# Antibody substitutions against a roadblock dynein light chain

The target is dynein light chain roadblock from Fornicata: MNDVEATIKRISTHPGVQGLLVLMDDGTVIRSTFDDEMTARYVKLVSSYTVLSRSAIRDIDPTNELNYVRIRSDKREIICIPEGKYFIIAVTSMDAEFKP

The starting binder is an antibody Fv: VH: QVQLVESGGGVVRPGRSLRLSCAASGFRFDYSQMNWVRQAPGKGLEWVAYILQNGLVKYYRDSVKGRFTISRDDSKNTLYLQMNSLRTEDTAVYYCARLDPPYYYNGKRKPYKGVWGLGTTVTVSS VL: DIVMTQSPLSLSVTPGEPASISCRSSQSVVFDEDTTFLDWYLQKPGHSPQLLIYLASNRASGVPDRFSGSGSGTEYTLKISRVEAEDVGVYYCMQSLEPPRTFGQGTKLEIK

Folding the sequences together gives this model.
Amino acid sequence: MNDVEATIKRISTHPGVQGLLVLMDDGTVIRSTFDDEMTARYVKLVSSYTVLSRSAIRDIDPTNELNYVRIRSDKREIICIPEGKYFIIAVTSMDAEFKP
Amino acid sequence: QVQLVESGGGVVRPGRSLRLSCAASGFRFDYSQMNWVRQAPGKGLEWVAYILQNGLVKYYRDSVKGRFTISRDDSKNTLYLQMNSLRTEDTAVYYCARLDPPYYYNGKRKPYKGVWGLGTTVTVSS
Amino acid sequence: DIVMTQSPLSLSVTPGEPASISCRSSQSVVFDEDTTFLDWYLQKPGHSPQLLIYLASNRASGVPDRFSGSGSGTEYTLKISRVEAEDVGVYYCMQSLEPPRTFGQGTKLEIK
Repeated sequence: MNDVEATIKRISTHPGVQGLLVLMDDGTVIRSTFDDEMTARYVKLVSSYTVLSRSAIRDIDPTNELNYVRIRSDKREIICIPEGKYFIIAVTSMDAEFKP
Repeated sequence: QVQLVESGGGVVRPGRSLRLSCAASGFRFDYSQMNWVRQAPGKGLEWVAYILQNGLVKYYRDSVKGRFTISRDDSKNTLYLQMNSLRTEDTAVYYCARLDPPYYYNGKRKPYKGVWGLGTTVTVSS
Repeated sequence: DIVMTQSPLSLSVTPGEPASISCRSSQSVVFDEDTTFLDWYLQKPGHSPQLLIYLASNRASGVPDRFSGSGSGTEYTLKISRVEAEDVGVYYCMQSLEPPRTFGQGTKLEIK
């Protein structure tokens, strides 16, 4: 099991995780637990936030690295975790205490 | 019928501009990354640019960066390439293409859904 | 940029004989065990490219099983077990692991 698959397996087993995606830096989908419509929505809406967040951290301090982005709404959290050349996007319920 | 049809090619002098269009049908254009790929006469394929589903994340090959702009209008299922400051080296057939590799959905690989257009010819000559 | 190098650049094959085209990348195009961002295209004379093999080893819909792809890391091979007249054209490998997406130089296949 490679590091990516091990991470996906670990995240997928957390209570409250409703789904996850693995995206390349360029937004190419590699893995999804969502149907095509929701996958497209998450790619379309959230992938740019992660790229911008990573750039912002590096622009503030070029020696720093983004660990993750957590977006909390009334119904769920979307957590974007950069992992080198790809991102993991985890969608969790509000009752979950998911830690990246 | 999954189809991509390019238009807007032509013959222009160096330094001028052209706008290419690519009309998509038969698939969810709004779900797709879209690419421009070109082929100079007698040469191989060369990737030019792509644009993500959100219309905001864009990538370009270095030789066109700053001169070309990729864009999309999902309400018209249309991909665009605005080509400014054209050079003779930009002479090529330009293809639009959906090149996304399939991803895994719940342990199963999704079907491949890639498609290429027919191409439109751009000639830049003095 | 990941440079893709094909060999041979030209291939002349007797009908019914096998053909093999190699593609080498300047760095790995492997994402994980299940995903290798290496595709093979065929461009027949006068046509736009068409997909033959995606993710290193998967045949696209409608592609005959005489076509197969293999490889790992930085070395990939497209094999045609028995070349037919309809296989004439230029074959390209492409990587999509990192932008810019890059193609090999192409391999022109002709019938002897």

The site centers on target residues M24 to A40, where exposed hydrophobic side chains lie among charged ones. The antibody's heavy-chain CDR-H3 loop pairs with the target's I30–S32 strand, while light-chain CDR-L1 covers target M24, I30 and Y86.

Numbering runs sequentially along each chain, not by an antibody scheme, and heavy-chain and light-chain residues always belong to the binder. All structures and effects on binding come from computation, not experiment.

## 1. Light-chain E33D

Does E33D retain, exceed, or fall short of the starting design's predicted binding?

Result: It retains it. Glutamate rests against target N2, whereas the shorter aspartate makes no lasting contact, so that touch appears dispensable. The start remains the running best.

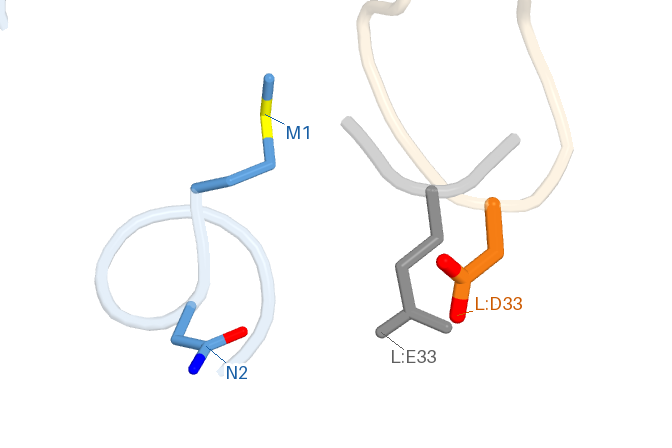
Light-chain E33D near target M1 and N2, with the old side chain gray, the new one orange and target residues blue. Only one of the repeated predictions is pictured each time, with dashes for its possible hydrogen bonds; the text counts only contacts that most of the models share.

## 2. Heavy-chain N106H

Is N106H a predicted upgrade over the running best?

Result: No, it's a sideways move, and it is not kept. Asparagine's backbone hydrogen-bonds to that of target S32. Histidine instead lies against target T33 and bonds to its backbone, plausibly an even trade.

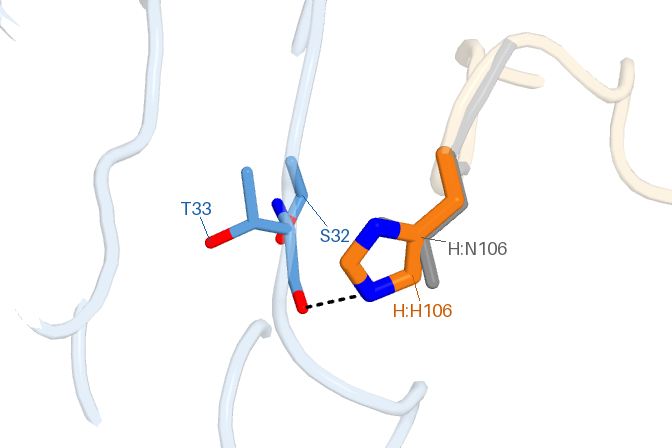
Heavy-chain N106H beside target S32 and T33.

## 3. Light-chain F31W and L97K

Could F31W with L97K cost the binder some of its modelled grip?

Result: No, the modelled grip stays about as before. Tryptophan covers the same target patch as phenylalanine (V4, M24, I30 and Y86), and position 97 only grazes target M24 with either side chain. The larger ring seems to add little, and neither substitution is kept.

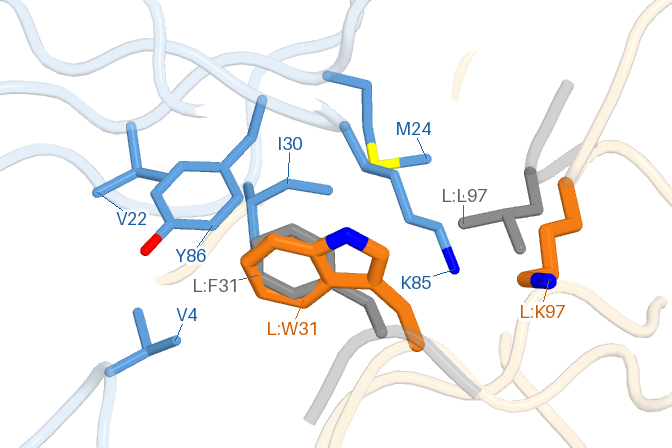
Light-chain F31W and L97K with target V4, M24, I30 and Y86.

## 4. Heavy-chain Y105R and light-chain E33G

A quick check on Y105R with E33G: predicted gain, loss, or wash?

Result: A wash, so the start stands. Arginine keeps tyrosine's contacts with target F34 and D35, drops T33 and forms a salt bridge with D36. Heavy-chain K113 loses its own bridge to that aspartate, so one cation may simply replace another. Glycine at light-chain 33 only brushes target N2.

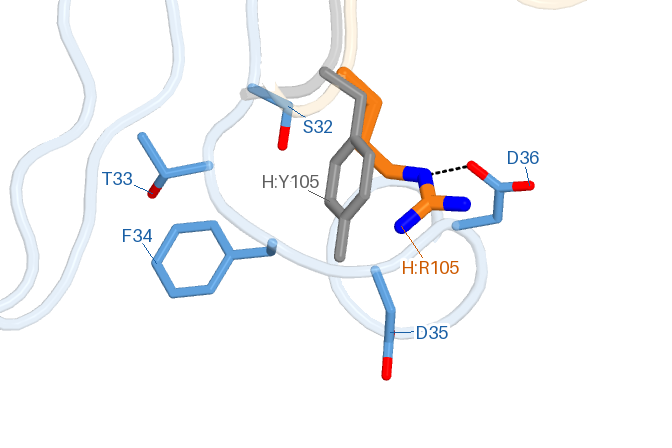
Heavy-chain Y105R alongside target T33, F34, D35 and D36.

## 5. Heavy-chain L52Q

Does L52Q retain, exceed, or fall short of the running best's computed binding?

Result: It exceeds it and becomes the running best. In CDR-H2, leucine touches only target G27, while glutamine also reaches D26 and hydrogen-bonds to S47. Nearby, heavy-chain Q33 gains a bond to the target D26 backbone. An amide may suit these polar surroundings better than leucine does, though no single contact clearly accounts for the gain.

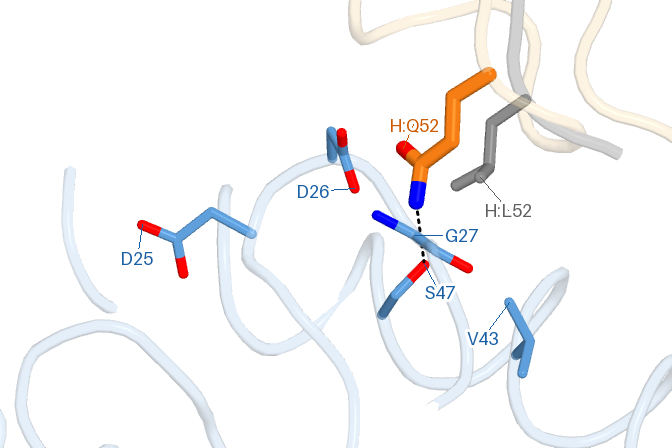
Heavy-chain L52Q among target D26, G27 and S47.

## 6. Light-chain D32Q

Is D32Q an upgrade for predicted binding?

Result: No, it's a sideways move and is set aside. Aspartate touches target N2 and forms a salt bridge with R31, whereas neutral glutamine leans on V4 and Y86. Heavy-chain Q52 loses its bond to target S47, and light-chain E98 regains a bridge to target K85. These shifts may offset each other.

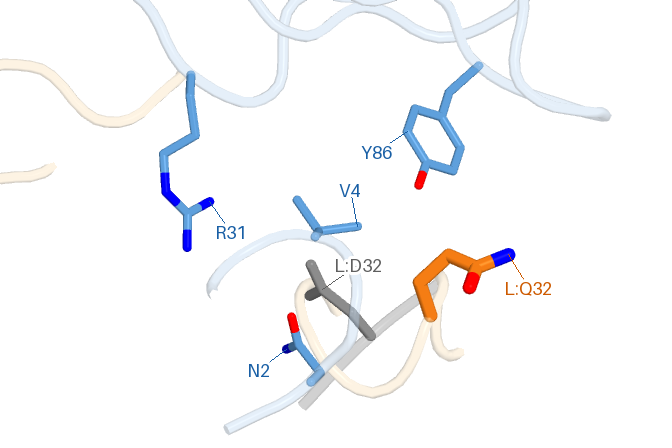
Light-chain D32Q with target N2, V4, R31 and Y86.

## 7. Heavy-chain Q52N and Q53F

Could Q52N with Q53F loosen the binder's predicted grip?

Result: Yes, the predicted grip loosens, so both glutamines stay. Asparagine bonds to the target D26 backbone but no longer reaches G27 or S47. Phenylalanine keeps the contact with target K44 and adds V43. Meanwhile, heavy-chain Q33 loses its bonds to the backbone of target D26 and G27. A poorer fit around this loop may be responsible, but neither substitution can be blamed alone.

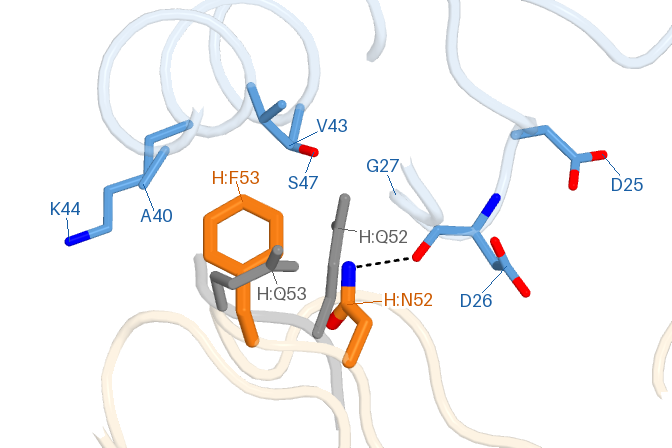
Heavy-chain Q52N and Q53F near target D26, G27, V43, K44 and S47.

## 8. Heavy-chain Y104K and light-chain T35I

Is Y104K with T35I a computed gain, loss, or wash?

Result: A wash, and neither is kept. Lysine brings a positive charge close to target R31 but preserves tyrosine's backbone bonds with I30 and S32, which may be what matters here. Isoleucine settles against target I30, which threonine only skims, while light-chain D32 loses its bridge to target R31.

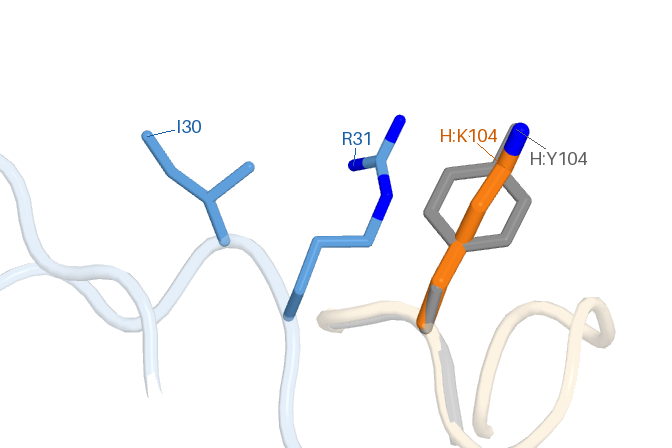
Heavy-chain Y104K next to target I30 and R31.

## 9. Heavy-chain K110T and light-chain P99H

Does K110T with P99H match, exceed, or trail the running best in predicted binding?

Result: It exceeds it, and both substitutions join heavy-chain L52Q. Threonine gives up lysine's salt bridge to target D36. In CDR-L3, where proline makes no stable contact, histidine meets target D26 and hydrogen-bonds to it. A new donor for that carboxylate is a plausible source of the gain, although the two changes are not tested separately.

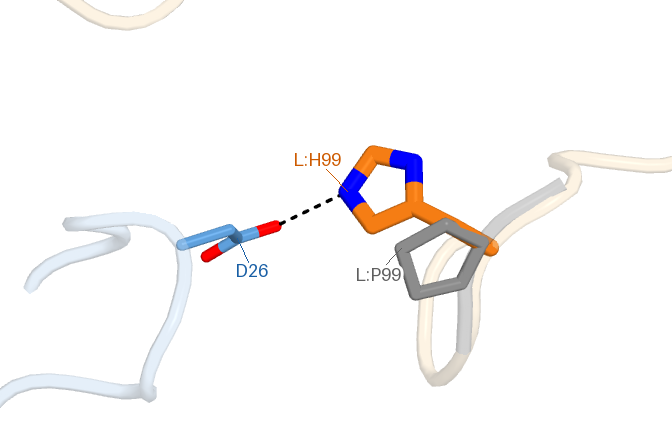
Light-chain P99H beside target D26.

## 10. Light-chain E33S and T35F

Is E33S with T35F expected to be an upgrade?

Result: No, it's a sideways move, leaving the running best unchanged. Serine hydrogen-bonds to target N2, which glutamate hardly reaches. Phenylalanine exchanges threonine's hydrogen bond to target R31 for nonpolar contact with I30, apparently with little net effect.

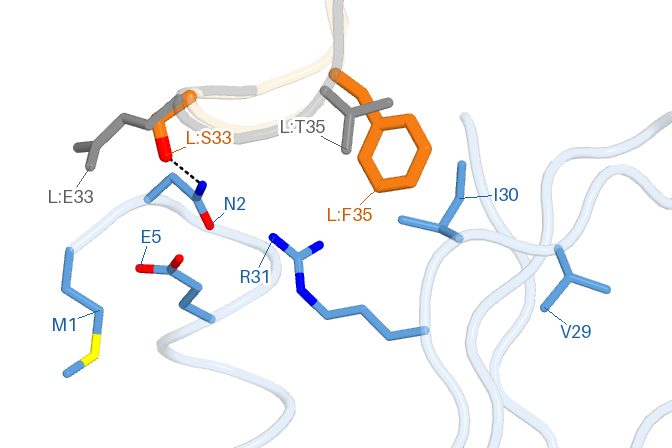
Light-chain E33S and T35F near target N2, I30 and R31.

## 11. Light-chain F31W and D32S

Could F31W with D32S weaken the modelled hold on the target?

Result: No, the modelled hold stays much the same. Tryptophan covers phenylalanine's patch and adds backbone hydrogen bonding to target N2. Serine loses aspartate's bond to N2 and its bridge to target R31. The changes may cancel, and neither carries forward.

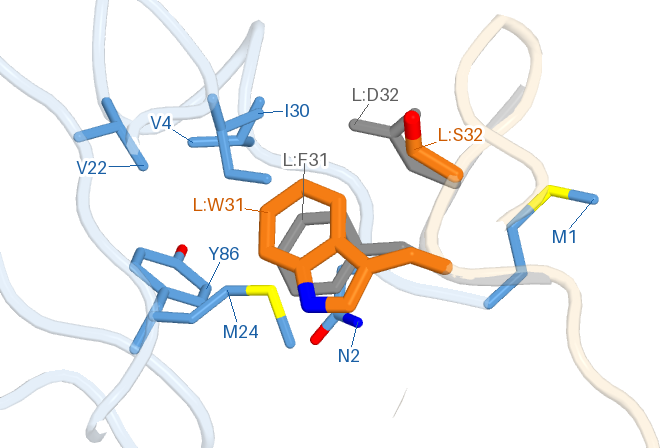
Light-chain F31W and D32S with target N2, V4, M24, I30 and Y86.

## 12. Heavy-chain Q33S and Y105K

What is the prediction for Q33S with Y105K: gain, loss, or wash?

Result: A wash, so both are dropped. The short serine loses glutamine's hydrogen bonds to target G27 and T28. Lysine leaves target T33 and F34, stays against D35 and takes over the D36 bridge from heavy-chain K113. New bonds from heavy-chain Q52 and N106 to the target backbone may compensate.

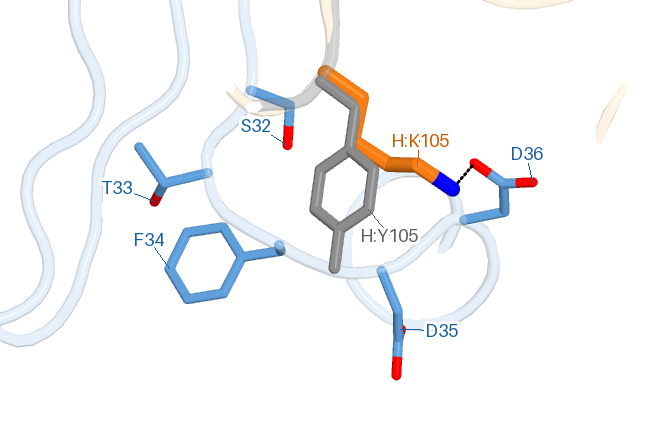
Heavy-chain Y105K beside target residues S32 through D36.

## 13. Heavy-chain Q33M and light-chain T35G

Does Q33M with T35G retain, exceed, or fall short of the running best's predicted binding?

Result: It retains it, without replacing the running best. Methionine lies against target G27 and T28 in place of glutamine's hydrogen bonds, and glycine forfeits threonine's bond to target R31. Light-chain E98 gains a bridge to target K85, but the contacts do not clearly explain why the losses are tolerated.

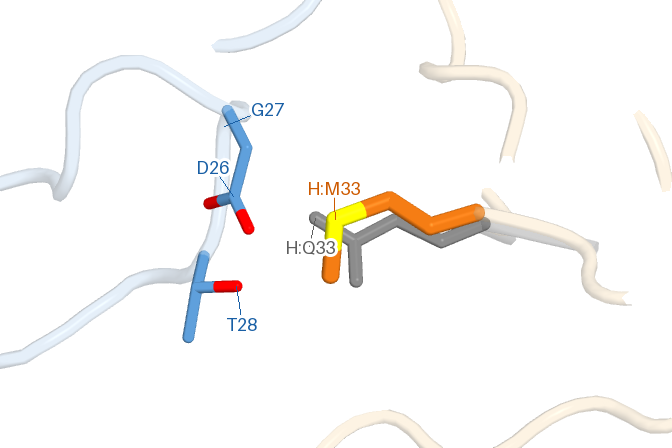
Heavy-chain Q33M at target D26, G27 and T28.

## 14. Heavy-chain Y105K and light-chain F37L

Is Y105K with F37L an upgrade in computed binding?

Result: No, it's a sideways move and is not adopted. Lysine trades tyrosine's contact with target T33 for a bridge to D36, while leucine touches target M24 instead of phenylalanine's T28 and I30. Once more, a variant with a cation at heavy-chain 105 shows no net benefit, perhaps because exposed salt bridges compete with water.

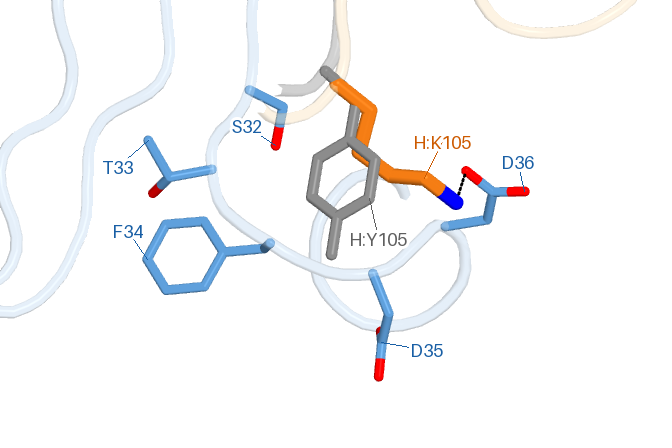
Heavy-chain Y105K with target T33, F34, D35 and D36.

## 15. Heavy-chain Q52D and light-chain F31I

Could Q52D with F31I cost the binder some predicted grip?

Result: No, the predicted grip tightens, and both are kept. Aspartate loses glutamine's contacts with target G27 and S47 and only grazes D26. Isoleucine keeps target M24 and Y86 but releases V4 and I30.

These reduced contacts do not explain the gain, which may come from neighbors settling differently. Heavy-chain Q33 shifts its hydrogen bond from the backbone of target G27 to that of D26, and heavy-chain Q53 takes up the G27 backbone. Neither substitution can be credited alone.

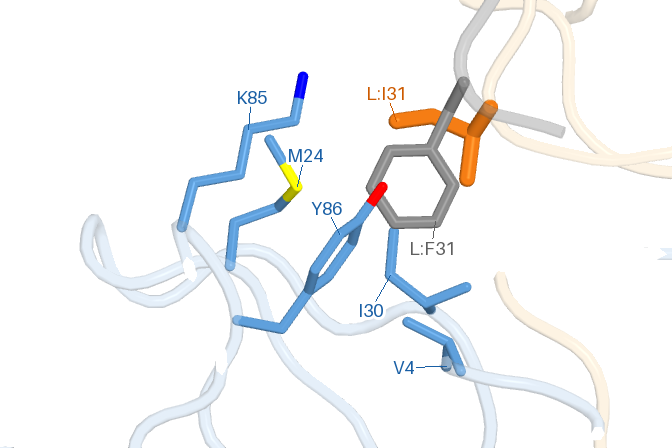
Light-chain F31I among target V4, M24, I30 and Y86.

## The final design

The overall best is variant 15: VH: QVQLVESGGGVVRPGRSLRLSCAASGFRFDYSQMNWVRQAPGKGLEWVAYIDQNGLVKYYRDSVKGRFTISRDDSKNTLYLQMNSLRTEDTAVYYCARLDPPYYYNGKRTPYKGVWGLGTTVTVSS VL: DIVMTQSPLSLSVTPGEPASISCRSSQSVVIDEDTTFLDWYLQKPGHSPQLLIYLASNRASGVPDRFSGSGSGTEYTLKISRVEAEDVGVYYCMQSLEHPRTFGQGTKLEIK

Relative to the start, it carries heavy-chain L52D and K110T with light-chain F31I and P99H, and its predicted binding is far better.

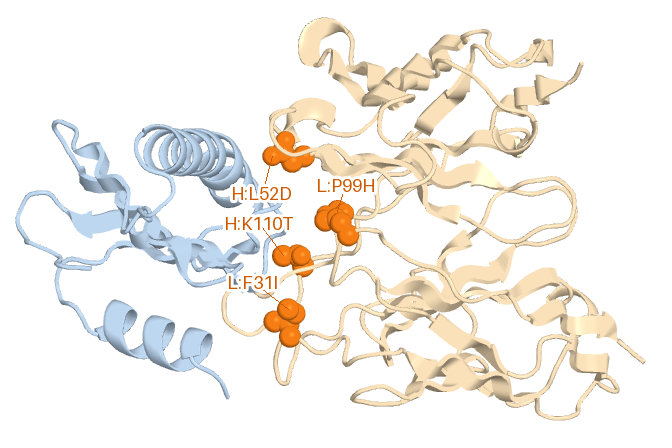
The final complex, with the target pale blue, the binder pale orange and side chains that differ from the start as orange spheres.

## What does this target want from a binder?

The predictions favor hydrogen-bond donors around the target's D26–T28 loop. Light-chain H99 and the positively charged R101 engage the D26 side chain, while heavy-chain Q33, Y50 and Q53 bond to the loop's backbone. At heavy-chain 52, glutamine is favored over leucine, and aspartate does better still when paired with light-chain F31I.

The favored models also keep heavy-chain Y103's ring against target V29, I30, S32 and T39, with the backbone of heavy-chain 104 paired to the target strand. Hydrophobic side chains at light-chain 31 and 37 cover target M24, Y86 and I30. Opposite charges line the edges: light-chain D32 and D34 meet target R31, and heavy-chain R28, D74 and K113 meet target E37, K44 and D36, respectively.

The predictions disfavor heavy-chain Q52N combined with Q53F. They show no advantage for variants with tryptophan at light-chain 31, bulkier residues at light-chain 35 or a cation at heavy-chain 105, so an added contact is worth weighing against those it displaces.